# Mutations in a minibinder against Desulfurococcus glycerophosphoryl diester phosphodiesterase

Target, glycerophosphoryl diester phosphodiesterase from Desulfurococcus: MALKHVIIGHRGFPAKYPENTIAGFLGAILHGAHGVELDVWLTQDEVPVVIHDRSTRRVAGVELDVKNATIEEIRRLHLGMGQGIPTLEDVYRAVPEGYRLYVEVKDIDAVHKVYEATVKHKRVSDVVFLSFIRDVLVEFRKLDPGLRLALNVASLEEAREALKLHRNIKLYSVNLPVVAPLVIGFNVFREYVREARELGLRVVVWDTEEYKYDYSLYGEIASLIDEAIVNDPVRIRNYLEIKP

Starting minibinder: DDDDDDDDDDDEEILEELEKIMNQSKNADEFAKSLEEMLNKYEDDDDEDALMPAILYFIVKFLNSGVPPDVVKYLFKLLLKLRKKRRKKKRKKR

All structures and binding effects are computed predictions that await experimental testing.

## Variant 1: P53W, V60L, P69W, K73W

Relative to the starting design, the first baseline, these mutations were predicted to weaken binding greatly. In binder helix 3, P53 had rested on target L30 and V60 on target A23. In helix 4, P69 had met target D90, R93 and A94, while K73 formed backbone hydrogen bonds and a salt bridge to target E97. No reliable complex emerged, perhaps because the bulkier side chains crowded the interface.

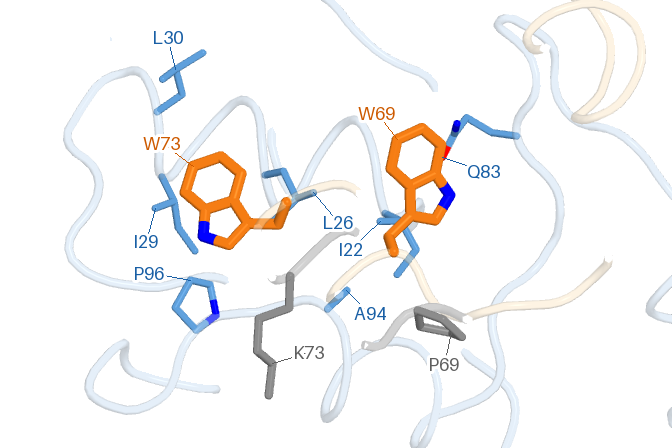
K73W and P69W with target I22, L26, A94 and P96; close-ups show old side chains in gray, new ones in orange and target residues in blue. In every panel, a dashed line is a polar contact in that particular model; the text counts only contacts that most of the models share.

## Variant 2: L56N, L63F, P69G, K73V

This variant was expected to be a much weaker binder, and its pose was uncertain. Binder L56 had covered target L26 and L30, a hydrophobic patch that polar asparagine probably suits poorly. L63F enlarged a side chain touching target I22, P69G removed a packing ring, and valine could not reproduce the polar bonds of K73.

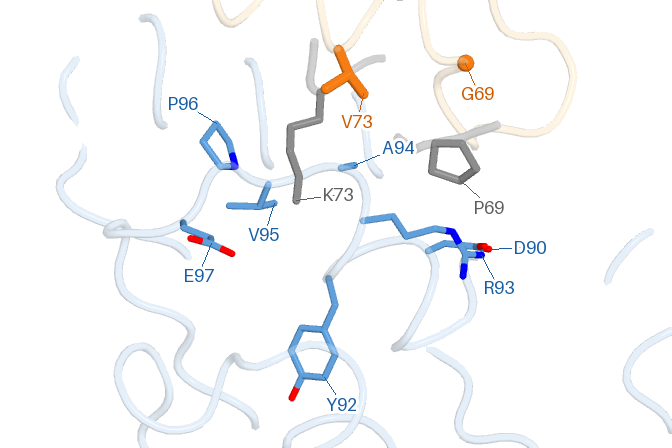
K73V and P69G with target D90, R93, A94 and E97.

## Variant 3: E37K, P69Y, K73S, R83Y

Predicted affinity decreased sharply. Binder Y69 kept the proline's partners, but the short S73 reached only target A94, giving up the E97 salt bridge. Y83 merely grazed target L30, whose backbone the arginine had hydrogen-bonded, and binder D70 lost its salt bridge to target R93. These losses apparently outweighed new contacts with target I29 and Y99. Binder position 37 stayed off the interface.

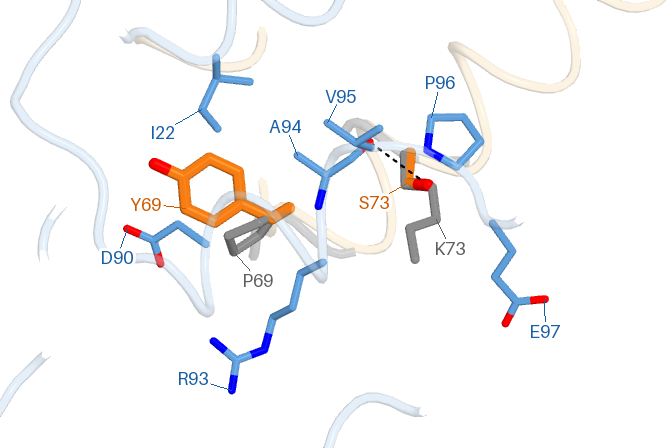
K73S and P69Y with target D90, R93, A94 and E97.

## Variant 4: P69R, D70V, F76L, K77E

The result was a large predicted loss, with no dependable pose. P69R and D70V put a positive charge near target R93 and removed its acidic partner, which may have been repulsive. F76L shrank the binder side chain spanning target L26, I29, L30 and P96, and K77E reversed a charge beside that proline.

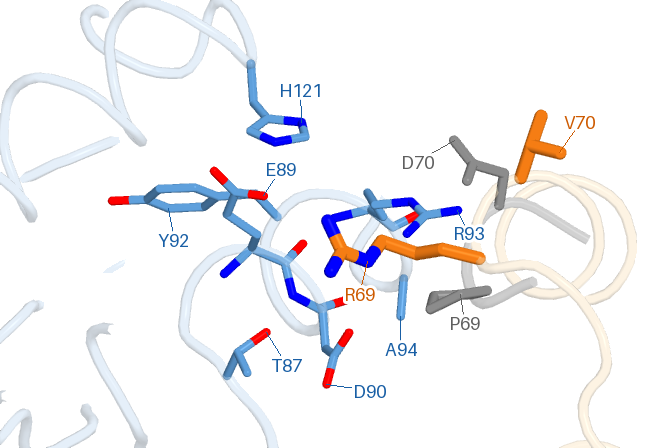
P69R and D70V, superimposed on the baseline pose, with target D90, R93 and A94.

## Variant 5: D6E, A28L, N64A, D70E

Predicted binding was essentially unchanged, and the baseline was retained. Binder E70 preserved the salt bridge to target R93. A64 lost the asparagine's hydrogen bond to the backbone of target G82, suggesting that this bond was dispensable here. Binder positions 6 and 28 made no steady target contact.

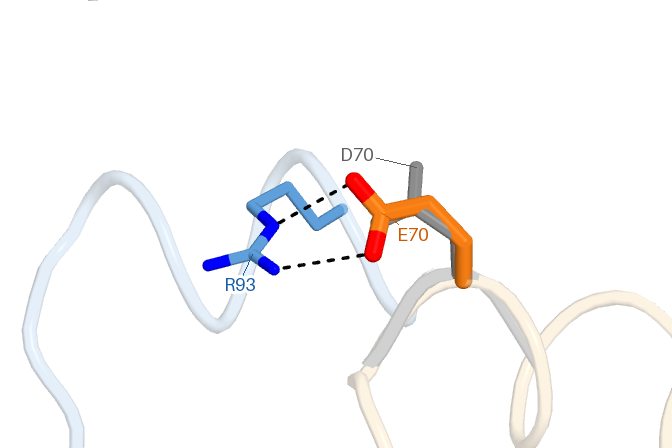
D70E with target R93.

## Variant 6: P53Y, V60K, N64S, P69E

These mutations were predicted to weaken binding severely, and the binder could not be placed with confidence. V60K brought a charge to a nonpolar contact with target A23, while P69E introduced an acid near target D90; either could be unfavorable. P53Y added bulk beside target L30, and N64S shortened the side chain reaching target G82.

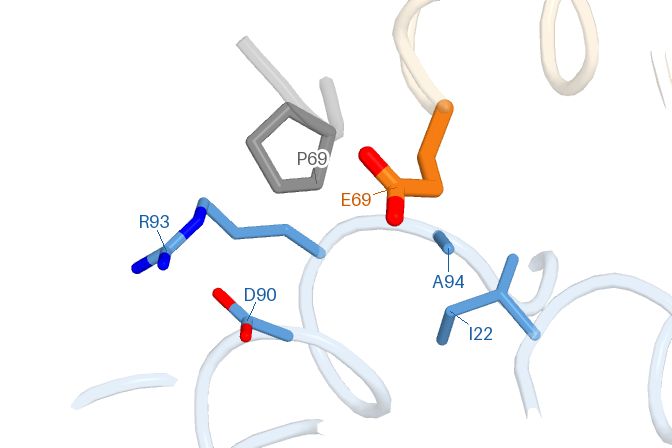
P69E with target I22, D90, R93 and A94.

## Variant 7: M52W, P53I, L56S, V60W

A much weaker binder was expected, and no clear binding mode was found. Binder M52, P53 and L56 had all leaned on target L30. Serine probably left that leucine poorly covered, while tryptophans at binder positions 52 and 60 may have been too large for this face of helix 3.

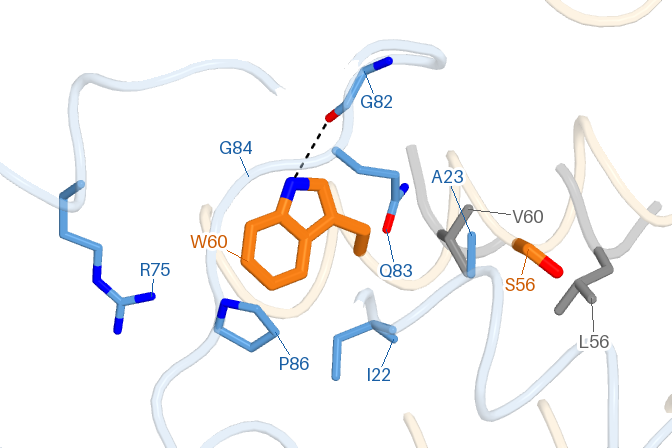
V60W and L56S with target I22, A23, G82 and Q83.

## Variant 8: Y57F, V60A, N64L, L79N

Predicted binding was greatly reduced, leaving the pose unresolved. V60A trimmed the binder's packing against target A23, and N64L removed the hydrogen bond to target G82, although variant 5 had tolerated losing it. Binder Y57 and L79 had made little or no contact, so the interface only partly explained the result.

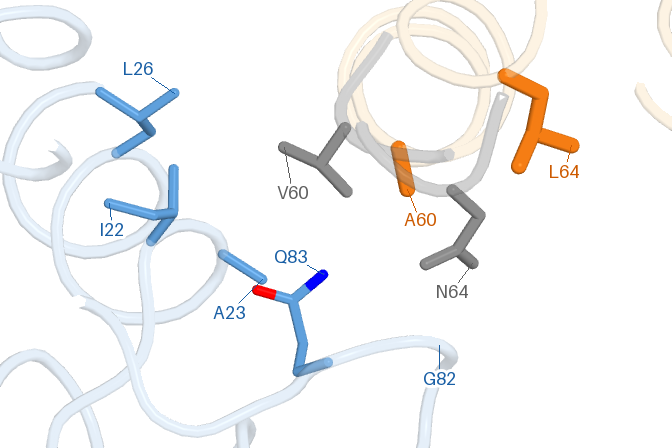
N64L and V60A, superimposed on the baseline pose, with target I22, A23 and G82.

## Variant 9: M52V, F76M, L79Y, L80V

Predicted affinity fell steeply, and the modelled complex was unreliable. All of the replaced binder residues had touched target L30, L79 only lightly. The replacements were largely hydrophobic, so shape may have mattered: valines reach less far, and methionine lacks the broad ring of F76.

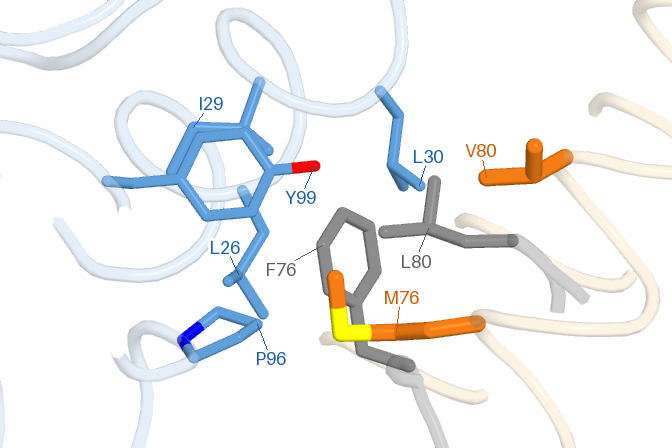
F76M and L80V with target L26, I29, L30 and P96.

## Variant 10: Y57K, N64Q, K73Q, L79K

This combination gave a large predicted loss and no trustworthy pose. K73Q removed the binder charge paired with target E97, and N64Q lengthened the amide that bonded to target G82. L79K placed a charge at the edge of target L30, possibly an additional cost; binder Y57 had lacked a steady partner.

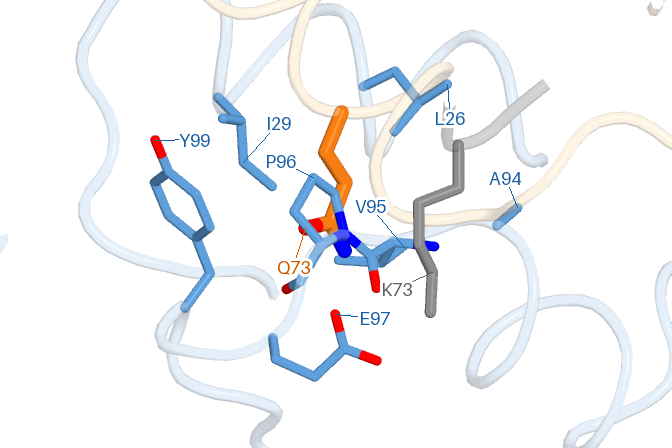
K73Q, superimposed on the baseline pose, with target A94, P96 and E97.

## Variant 11: M52P, L56F, Y57K, R83Q

Predicted binding was reduced. Binder F56 kept target L26 and L30 and added Y17 and G27, while K57 made no steady contact. However, P52 lost touch with target L30, and Q83 kept only the backbone hydrogen bond to it. Thinner coverage of this leucine may have outweighed the gains, which included new polar bonds from binder N64 and K77.

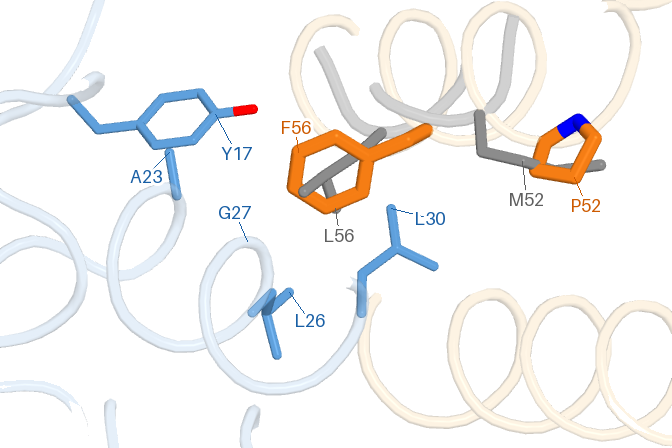
L56F and M52P with target Y17, L26, G27 and L30.

## Variant 12: D9A, P53D, K77L, K92A

These mutations were predicted to strengthen binding, and the variant became the baseline. Binder D53 exchanged the proline's contact with target L30 for a salt bridge to loop residue K16 and hydrogen bonds to Y17 and H31. This polar network plausibly drove the gain, although P53D was not tested alone. Binder L77 kept the contact with target P96, D49 now touched target H31, and K73 no longer lay close to the like-charged target R123. Binder positions 9 and 92 remained outside the interface.

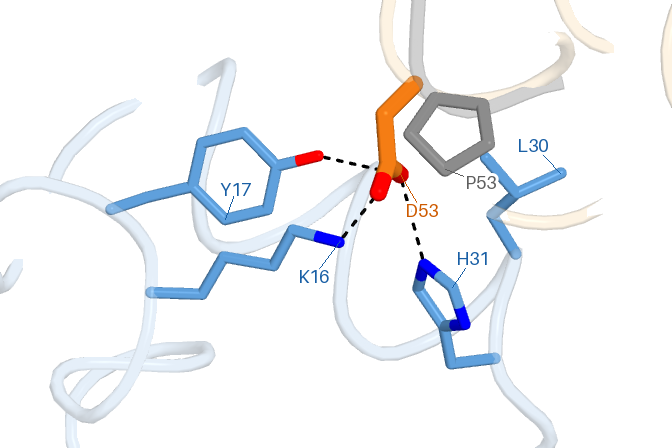
P53D with target K16, Y17, L30 and H31.

## Variant 13: D53I, P69T, L80F, R83K

Against the new baseline, predicted affinity decreased drastically, and no convincing pose remained. Isoleucine could not supply the polar bonds of binder D53 to target K16, Y17 and H31, a likely contributor. L80F and R83K also altered the packing on target L30, and P69T changed the residue facing target R93.

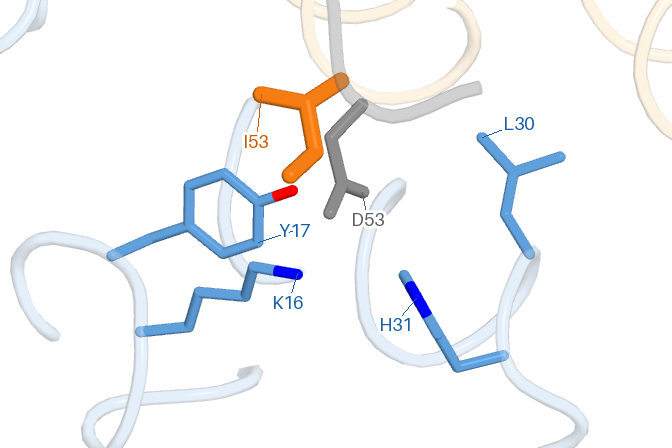
D53I with target K16, Y17, L30 and H31.

## Variant 14: Y57V, P69Y, L80K, R91A

Predicted binding was improved, and these mutations were carried forward. Binder V57 packed against target Y17 and M81, whereas the tyrosine had only brushed M81. Y69 retained the proline's contacts and added a hydrogen bond to target D90. K80 lay against target I29 as well as L30, presumably through its aliphatic stem, and A91 stayed off the interface.

Binder M52 lost target L30 and D70 lost its salt bridge, but L56 gained target Y17 and V60 gained I22. P69Y had also appeared in variant 3, without the hydrogen bond, so any benefit probably depended on context.

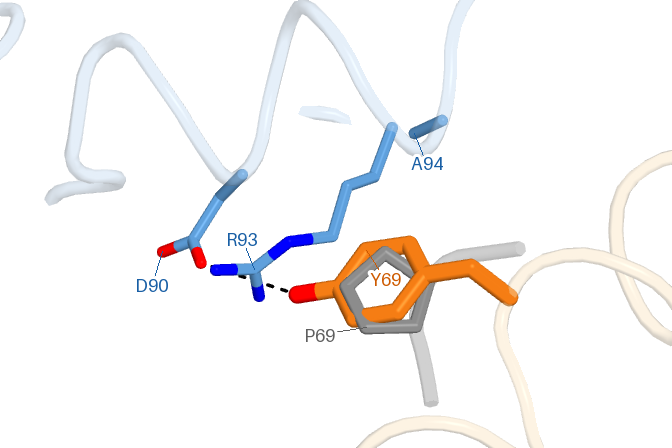
P69Y with target D90, R93 and A94.

## Variant 15: N64Q, K73R, F76Y, L79I

Though conservative, these mutations produced a large predicted loss and an indeterminate pose. F76Y may have forced a hydroxyl into the hydrophobic patch of target L26, I29, L30 and P96. N64Q and K73R enlarged side chains bonded to the backbones of target G82 and R93, respectively, and L79I reshaped a contact with target L30.

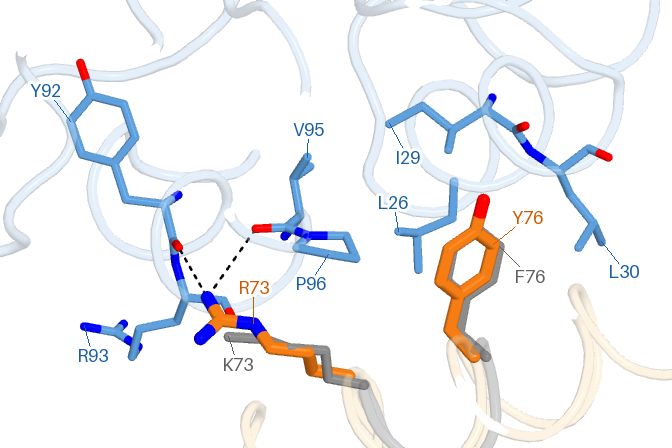
F76Y and K73R with target L26, L30, R93 and P96.

## Final design and target preferences

Variant 14 was the best design, with a confidently modelled interface and stronger predicted binding than the start. It carried D9A, P53D, Y57V, P69Y, K77L, L80K, R91A and K92A.

Final sequence: DDDDDDDDADDEEILEELEKIMNQSKNADEFAKSLEEMLNKYEDDDDEDALMDAILVFIVKFLNSGVPYDVVKYLFLLLKKLRKKRRKKKAAKR

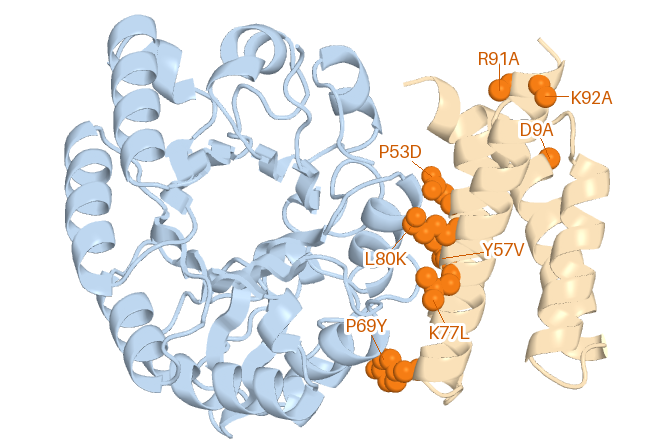
The final complex, with the target in pale blue, the binder in pale orange and mutated side chains as orange spheres.

Because mutations came in groups, individual preferences remained inferences. The predictions favored nonpolar coverage of target L26, I29 and L30 by binder L56, F76 and L79, flanked by the long side chains of K80 and R83. Compact valines at binder positions 57 and 60 suited target Y17, M81, I22 and A23, and L77 suited target P96.

Around this core, they favored an aspartate at binder position 53 for target K16, Y17 and H31, a tyrosine at 69 for target D90, and a lysine at 73 for the target R93 backbone. The polar bonds of binder N64 and D70 appeared less important. Changes to avoid, on these predictions, were small polar residues at binder position 56 and any tested replacement of V60, K73 or F76, each of which occurred only in variants with large predicted losses.